The target is a MerR family DNA-binding transcriptional regulator from Bacillales, possibly a single domain of it.

Target sequence: MYTIQQASLLVEIPASSIRYYEKIDLITSIKRNTQNHRIFDDQDIELLKLIKCFRNLGMSIEDIRENISTLNLEQEEINTQAILVQHKEKLEEQIEVLNSYIHEIDGKIVTKIADYL

Starting minibinder: HEESEEEKAARKKAKIAELAAQIAAIDKEIAVVGKELKEVKKSGGEGAKEKAKELEKKLYKLDDEFDSVLDEADPGEFSEEEILEEAMRRLQ

Predicted starting complex, target first:
């Protein structure tokens, strides 16, 4: 069992970020002791590590919430492989869009230069 | 002189920034104290138990300070979510 300070130090996530994740329901069912201090179990720590991993891979907090919230059944383990495959596909789609912007910009550069010639 | 909607929004934004800065400072102090606690527990020796207890008590005090800053926000005007989101941006 871990306090929020212990969880923060262990996972290397600021305590304010852990509180934010709880406030927006990214993490749920955090227990409180008799003094109303948050108590994190090992499963909570693993979820925080997973959230940190997804953030480091460029996943938005909203995307993480949607993926975790749809899989937040007590009987079901979070399928990290499926989440990562979906995120990879999203990144590949974004790359394709960005490449199309670059192509359009290249065309405008050429057209602009031709107009001045 | 009545406060415009723009002036009210600016005052709210400034207050959120003030509270978020206090939260971010508390987070930084938690990290410093926590690092010291880890070192004390790792080294062991005479007085390490007492020092560790002192540092653990300080971590609880910092958590209470965290709550105090959030409680100072008027819950009808400011949400914890807004303040915590801004603090998170400051720590990145």
């Amino acid at each position: 069992m871990y306090t929020i300070q212990q969880a923060s130090l262990l996972v290397e996530i600021p305590a304010s970020s852990i509180r934010y994740y709880e406030k927006i329901d990214l993490i749920t069912s955090i227990k409180r002791n008799t003094q109303n201090h948050r108590i994190f179990d090992d499963q909570d720590i693993e979820l925080l590590k997973l959230i940190k991993c997804f953030r480091n891979l460029g996943m938005s907090i909203e995307d993480i919430r949607e993926n975790i919230s749809t899989l937040n059944l007590e009987q079901e383990e979070i399928n990290t492989q499926a989440i990562l495959v979906q995120h990879k596909e999203k990144l590949e789609e974004q790359i394709e869009v960005l490449n199309s912007y670059i192509h359009e910009i290249d065309g405008k550069i050429v057209t602009k230069i031709a107009d001045y010639l | 002189h009545e406060e415009s909607e723009e002036e009210k929004a600016a005052r709210k934004k400034a207050k959120i920034a003030e509270l978020a800065a206090q939260i971010a400072a508390i987070d930084k102090e938690i990290a410093v104290v926590g690092k010291e606690l880890k070192e004390v527990k790792k080294s062991g020796g005479e007085g390490a138990k007492e020092k560790a207890k002192e540092l653990e008590k300080k971590l609880y005090k910092l958590d209470d300070e965290f709550d105090s800053v959030l409680d100072e926000a008027d819950p009808g005007e400011f949400s914890e979510e807004e303040i915590l989101e801004e603090a998170m941006r400051r720590l990145q």

All structures and binding outcomes here come from computational prediction, not from measurement.

## Design 1: I23Q+D64N

Binder Ile23, in helix 1, grazes target Ser16, while binder Asp64, in helix 2, brushes target His37. Replacing both is predicted to impair binding severely, and no reliable complex emerges. Such light contacts do not explain the loss, so the starting design remains the template on which replacements are made.

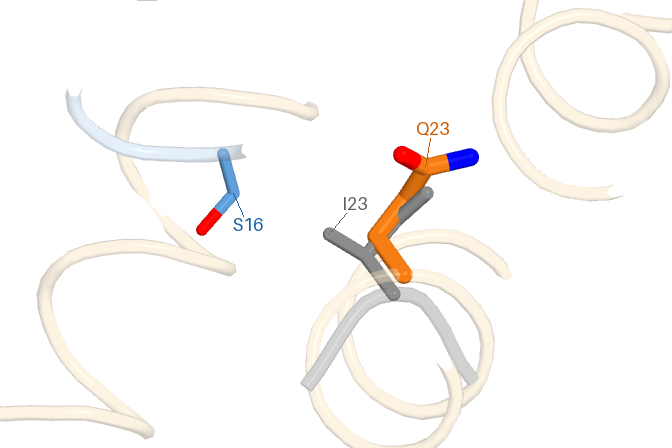
I23Q beside target Ser16, with the old side chain gray, the new one orange and target residues blue, as in all close-ups. These views use one predicted model apiece and draw its polar contacts as dashes; some don't hold up in repeat predictions, and the text doesn't count them.

## Design 2: D64T+E81D

Binder Asp64, at the edge of target His37, changes along with Glu81, which rests on target Tyr20 and Ile24 from helix 3. The pair is predicted to impair binding and leaves the pose uncertain. A shorter aspartate may not reach its partners, though the replacement at 64 could also be responsible.

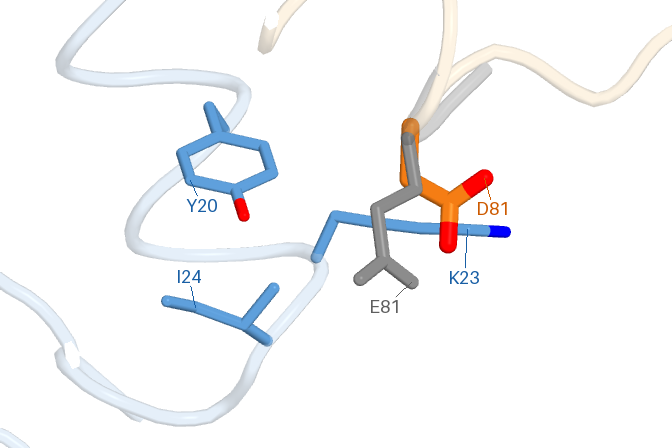
E81D with target Tyr20, Lys23 and Ile24.

## Design 3: D63T+D67S

Both binder aspartates form salt bridges with target Arg19. Asp63 also has a backbone hydrogen bond with that arginine and touches target Gln5. Predicted binding is greatly impaired, with no dependable pose. Threonine and serine are neutral, so the likely cause is that the arginine loses both of its charge partners.

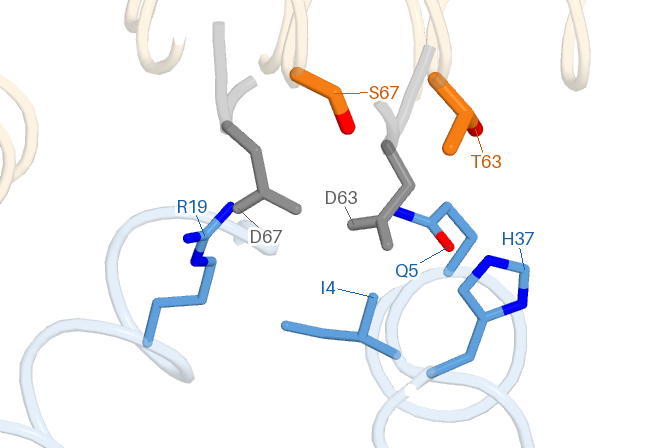
D63T+D67S with target Ile4, Gln5, Arg19 and His37.

## Design 4: I30V+E80A

Binder Ile30 lightly touches target Gln5, Leu9 and Ala15, and binder Glu80 makes a salt bridge with target Lys23. This design is predicted to impair binding, and its placement is unresolved. Alanine cannot pair with lysine, which is a plausible cost, but the smaller valine may contribute too.

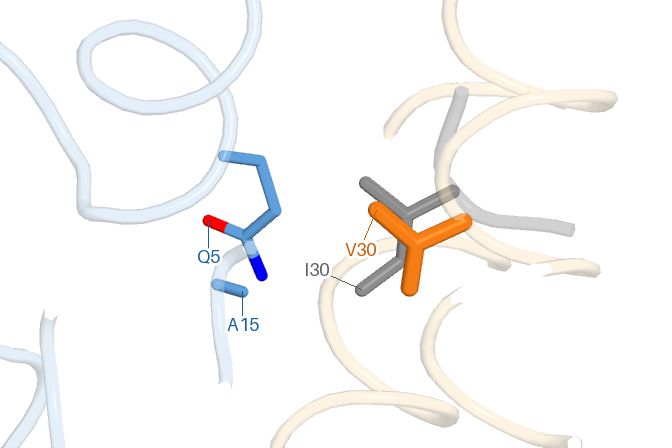
I30V with target Gln5 and Ala15.

## Design 5: D27V+D67Q

Binder Asp27 lies against target Pro14, Ala15 and Ser16, hydrogen bonding to the backbone of the last two and to the serine side chain. Binder Asp67 pairs with target Arg19. The prediction is a large impairment of binding, without a trustworthy pose. Valine's side chain cannot hydrogen bond and glutamine has no charge, so two polar anchors probably suffer together.

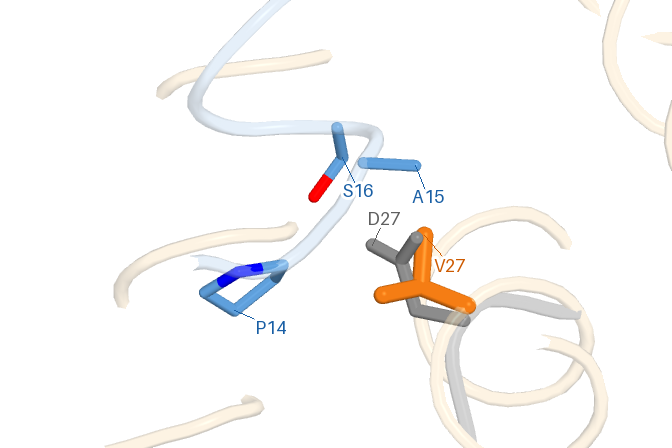
D27V laid onto the template's pose, with target Pro14, Ala15 and Ser16.

## Design 6: D27E

Here only binder Asp27, the hydrogen-bonding partner of target Ala15 and Ser16, is replaced. One extra methylene is predicted to impair binding sharply, and the binder finds no convincing position. Since the charge is retained, geometry appears to matter. These target residues begin a helix, where exposed backbone NH groups suit a precisely placed carboxylate, and glutamate may overshoot them.

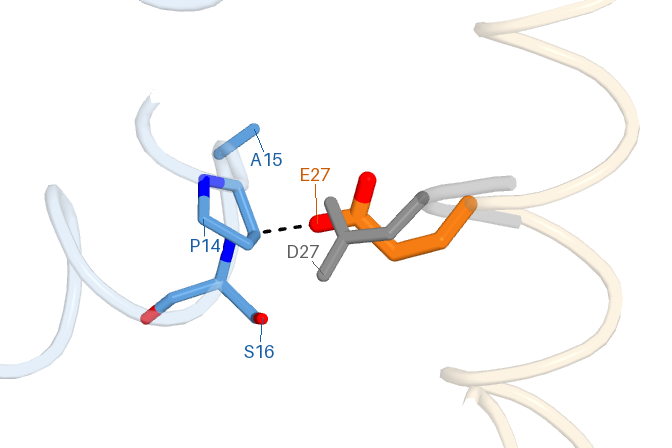
D27E with target Pro14, Ala15 and Ser16.

## Design 7: E85K+L91N

In binder helix 3, Glu85 leans on target Tyr20 and Leu91 on target Pro14. Together the replacements are predicted to improve binding, and this design becomes the template. Lys85 keeps the tyrosine contact, while Asn91 stays against the proline and adds a hydrogen bond to target Ser16. That bond may help, but its effect cannot be separated from the charge reversal at 85.

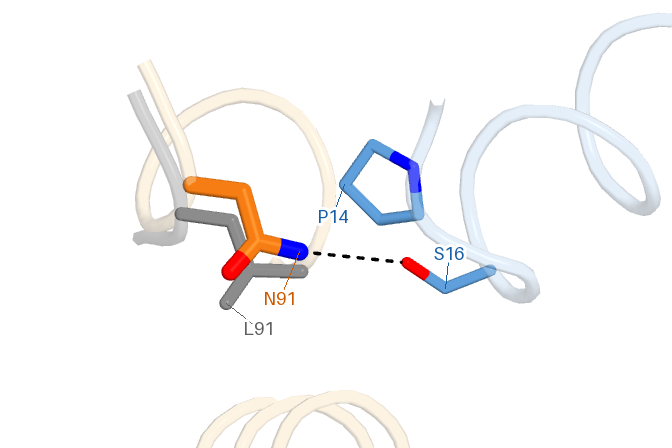
L91N with target Pro14 and Ser16.

## Design 8: M88F

In the template, binder Met88 sits against target Ser17, Tyr20 and Tyr21. Phenylalanine is predicted to improve binding and is carried forward. It keeps these neighbours and also reaches target Ile61, while binder Gln92 gains a hydrogen bond to target Arg55. A broad, rigid ring probably fills this tyrosine-lined site better than a flexible methionine.

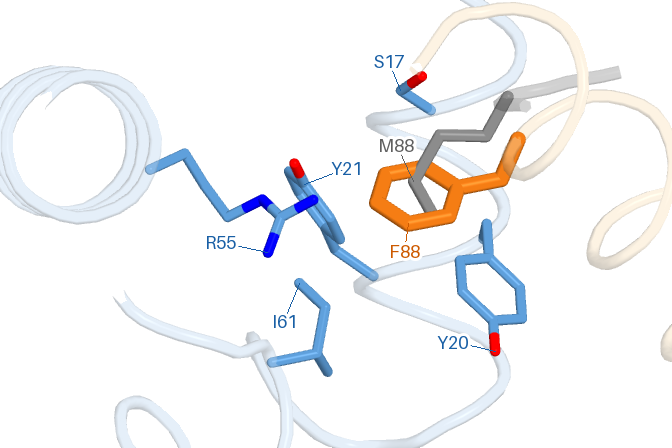
M88F with target Ser17, Tyr20, Tyr21, Arg55 and Ile61.

## Design 9: L59A

Binder Leu59 touches target Gln5 and shares a backbone hydrogen bond with it. Alanine leaves predicted binding essentially unchanged, so the template stays. Both interactions survive, suggesting that the leucine's bulk is dispensable. Elsewhere, binder Asp64 gains a hydrogen bond to target His37, and binder Asp27 slips off target Pro14.

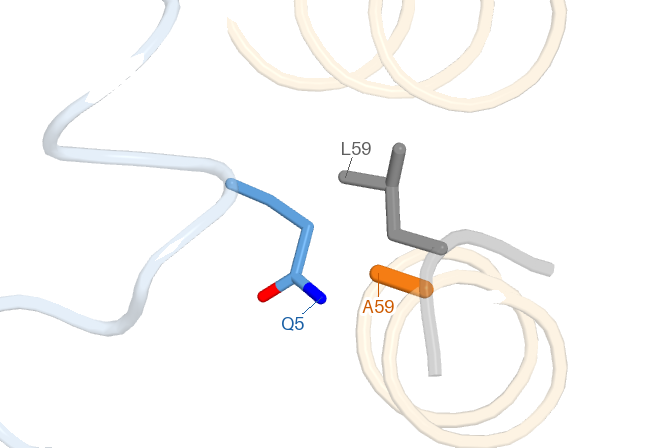
L59A with target Gln5.

## Design 10: I83V

Binder Ile83, in helix 3, has no persistent contact with the target. Trimming it is predicted to make little difference to binding, and the template is kept. Valine makes no steady contact either, as suits a conservative replacement away from the interface.

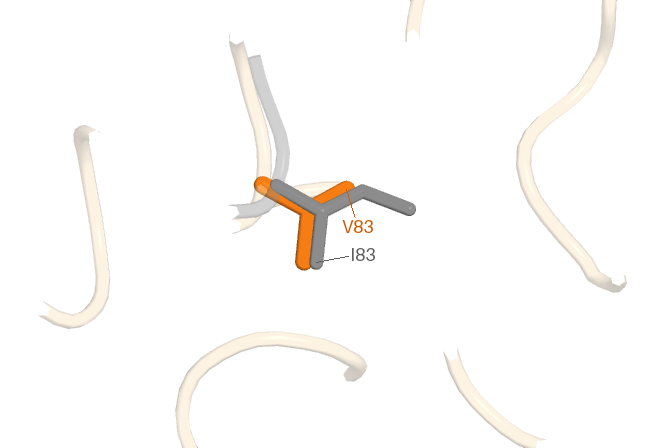
I83V, with no target residue close enough to draw.

## Design 11: D63A

Binder Asp63 forms a salt bridge with target Arg19. Replacing it alone is predicted to impair binding greatly. Ala63 merely touches target Gln5, and binder Glu80 leaves target Lys23 to pair with Arg19. Binder Leu59 also loses its packing on target Gln5, while binder Ile30 settles on target Leu9. The arginine seems to need an acid at 63, and borrowing one costs another salt bridge.

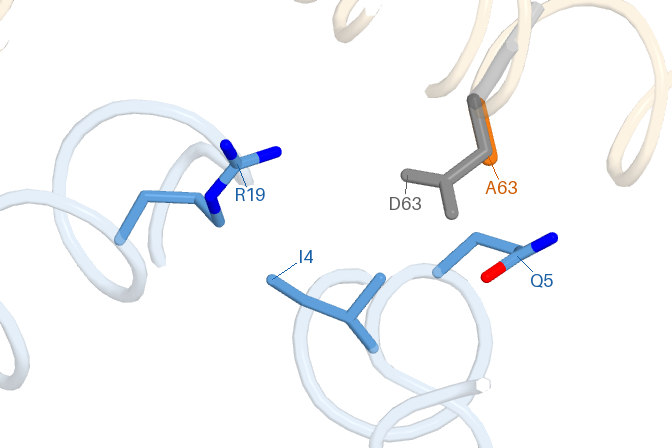
D63A with target Ile4, Gln5 and Arg19.

## Design 12: L84E+N91R

Binder Leu84 nestles among target Arg19, Tyr20 and Lys23, while binder Asn91 now only skims target Pro14, Ser16 and Ser17. A steep impairment of binding is predicted, with no credible pose. Despite the basic neighbours, a carboxylate at 84 may be costly to bury against the tyrosine. The long arginine at 91 could also crowd the interface.

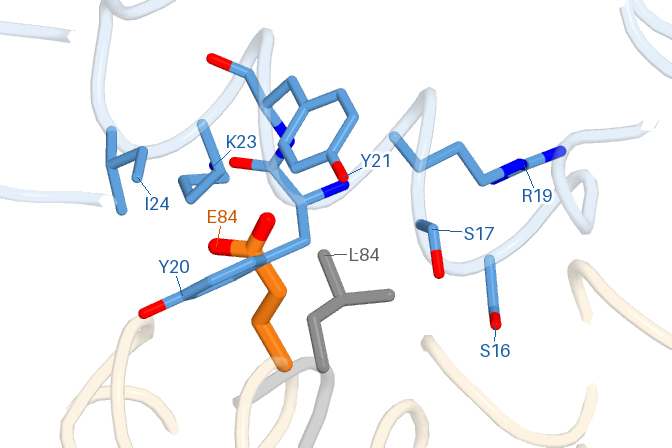
L84E laid onto the template's pose, with target Ser16, Ser17, Arg19, Tyr20, Tyr21, Lys23 and Ile24.

## Design 13: G34A+F88Q

Binder Gly34 is just within reach of target Leu9, and binder Phe88 contacts target Ser17, Tyr20, Tyr21 and Ile61. The design is predicted to impair binding heavily and yields no settled complex. Putting a polar amide in place of the ring probably sacrifices hydrophobic packing, although the added methyl at 34 is not tested separately.

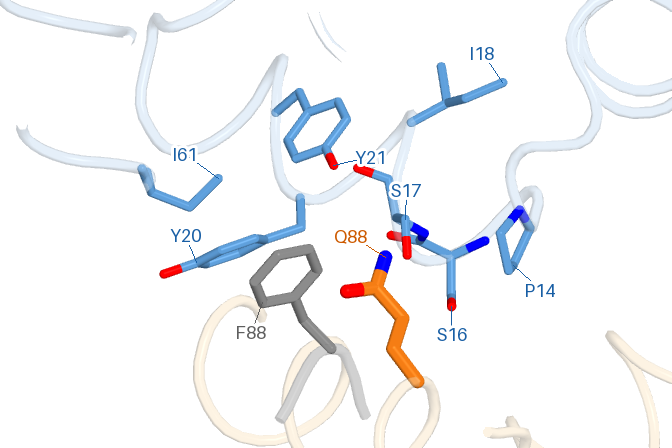
F88Q laid onto the template's pose, with target residues including Ser17, Tyr20, Tyr21 and Ile61.

## Design 14: K85Y

Binder Lys85 lies along target Tyr20. With tyrosine there, predicted binding is about the same, and the template keeps lysine. Tyr85 holds the same contact, while binder Asp27 loses touch with target Pro14. Glutamate, lysine and tyrosine all meet this target ring, so the contact seems to demand no particular chemistry.

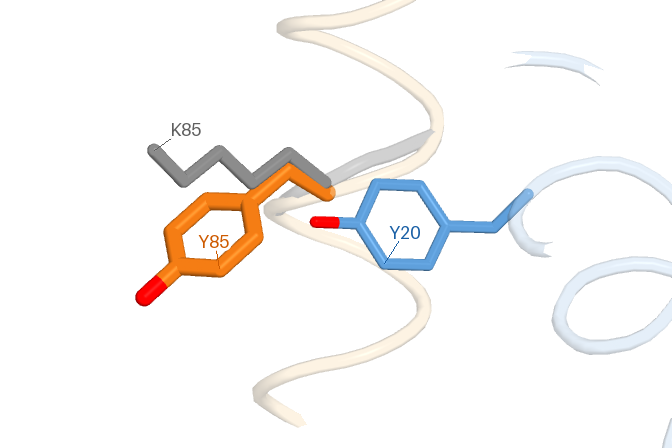
K85Y with target Tyr20.

## Design 15: I23V

Binder Ile23 makes only glancing contact with target Ser16. Valine is predicted to have no appreciable effect on binding and is not adopted. It brushes the same serine, so a slightly smaller hydrophobic residue appears adequate here.

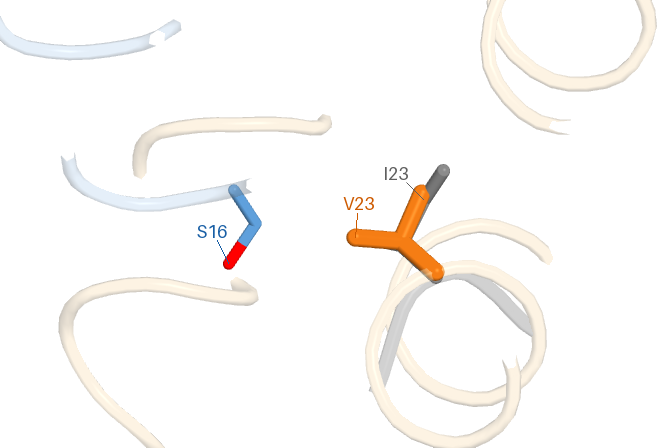
I23V with target Ser16.

## Design 16: D27H+F66Y

Binder Asp27 hydrogen bonds to target Ala15 and Ser16, and binder Phe66 covers those two residues and target Arg19. Binding is predicted to be badly impaired, and the pose becomes unreliable. Histidine is unlikely to reproduce the aspartate's bonds, in keeping with the other replacements at 27. The tyrosine's share of the loss is unknown.

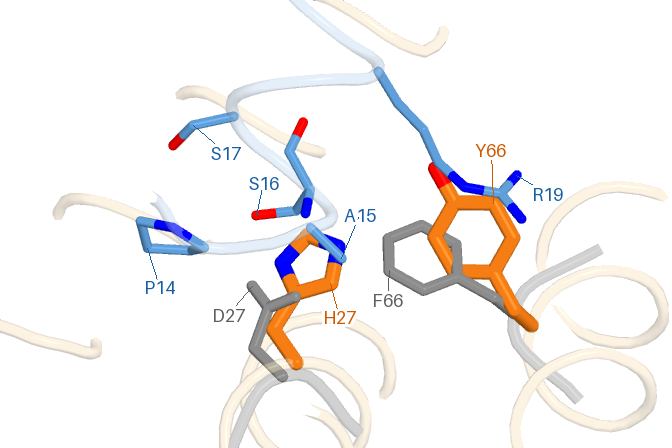
D27H+F66Y laid onto the template's pose, with target Pro14, Ala15, Ser16, Ser17 and Arg19.

## Design 17: F66K

Binder Phe66, which lies over target Ala15, Ser16 and Arg19, now changes alone. Lysine is predicted to impair binding drastically, leaving no well-defined complex. It probably brings a positive charge too near the arginine while removing nonpolar cover.

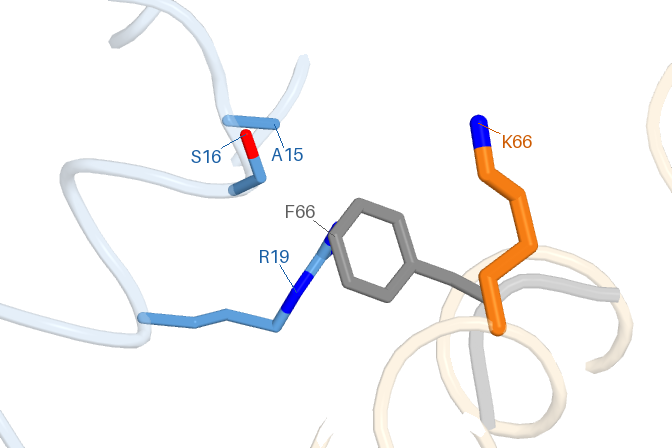
F66K with target Ala15, Ser16 and Arg19.

## Design 18: F66M+F88W

Binder Phe66 contacts target Ala15, Ser16 and Arg19, while binder Phe88 meets target Ser17, Tyr20, Tyr21 and Ile61. This combination is predicted to improve binding and becomes the template. Met66 retains the serine and arginine contacts, so a ring seems unnecessary there. Trp88 keeps all its neighbours, extends to target Arg55 and hydrogen bonds to target Tyr21. The indole's larger surface and NH donor offer a plausible explanation, but neither replacement is isolated.

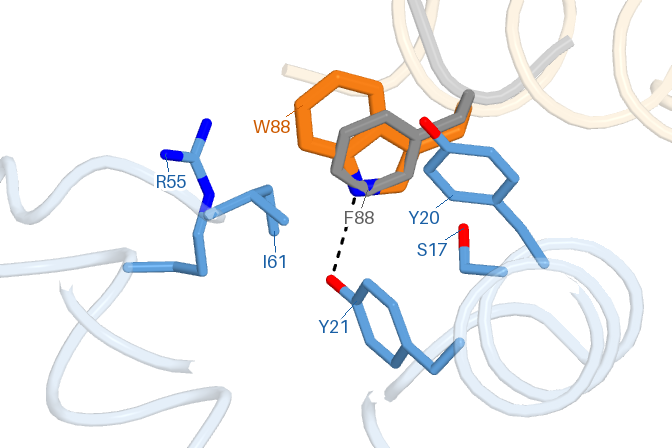
F88W with target Ser17, Tyr20, Tyr21, Arg55 and Ile61.

## Design 19: K13R

Binder Lys13, in helix 1, has no lasting target contact. Predicted binding is effectively unaltered by arginine, and the template stands. The new side chain keeps the charge and likewise stays clear of the target.

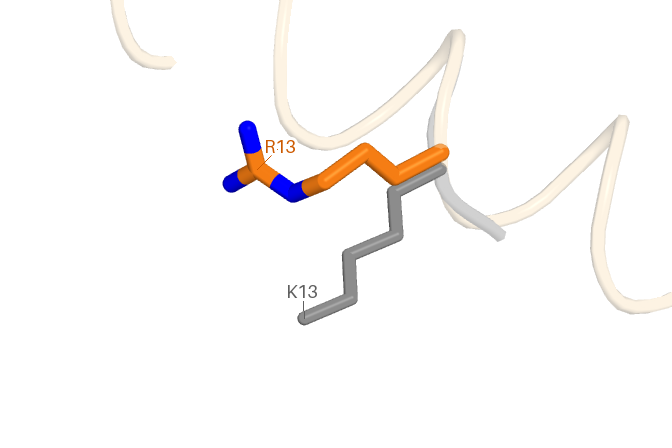
K13R, with no target residue near enough to draw.

## What the target wants

The best design overall is design 18, carrying F66M+E85K+M88W+L91N relative to the start. It is predicted to bind far better than the starting design, with a confidently modelled interface.

Final sequence: HEESEEEKAARKKAKIAELAAQIAAIDKEIAVVGKELKEVKKSGGEGAKEKAKELEKKLYKLDDEMDSVLDEADPGEFSEEEILKEAWRRNQ

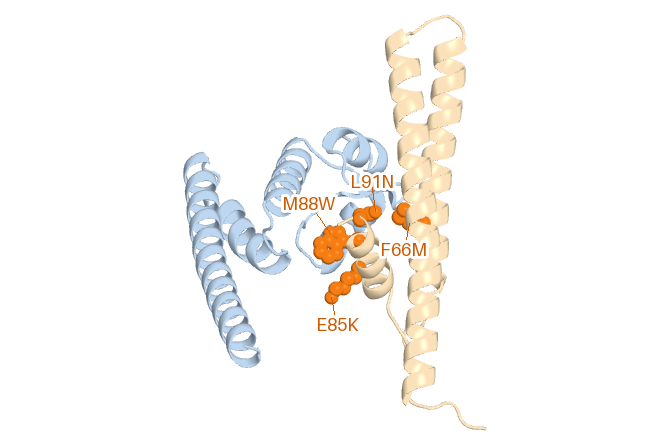
The whole final complex, target pale blue and binder pale orange, with side chains that differ from the start as orange spheres.

The predictions favor aspartate at binder position 27, hydrogen bonded to target Ala15 and Ser16, and an acid at 63 facing target Arg19. Binder Asp67 adds another salt bridge to that arginine and Glu80 pairs with target Lys23, although neither is tested alone.

They also favor a large aromatic residue at binder position 88 against target Tyr20, Tyr21 and Ile61, with tryptophan in the best design. Nonpolar side chains appear to suit 66 and, less certainly, 84, both beside target Arg19. Binder positions 13, 23, 59, 83 and 85 each tolerate at least one replacement.

The changes to avoid, by these predictions, are lengthening or otherwise replacing binder Asp27, neutralizing Asp63 and placing a positive charge at 66. Paired replacements also argue, more tentatively, against an acid at 84 or a polar amide at 88.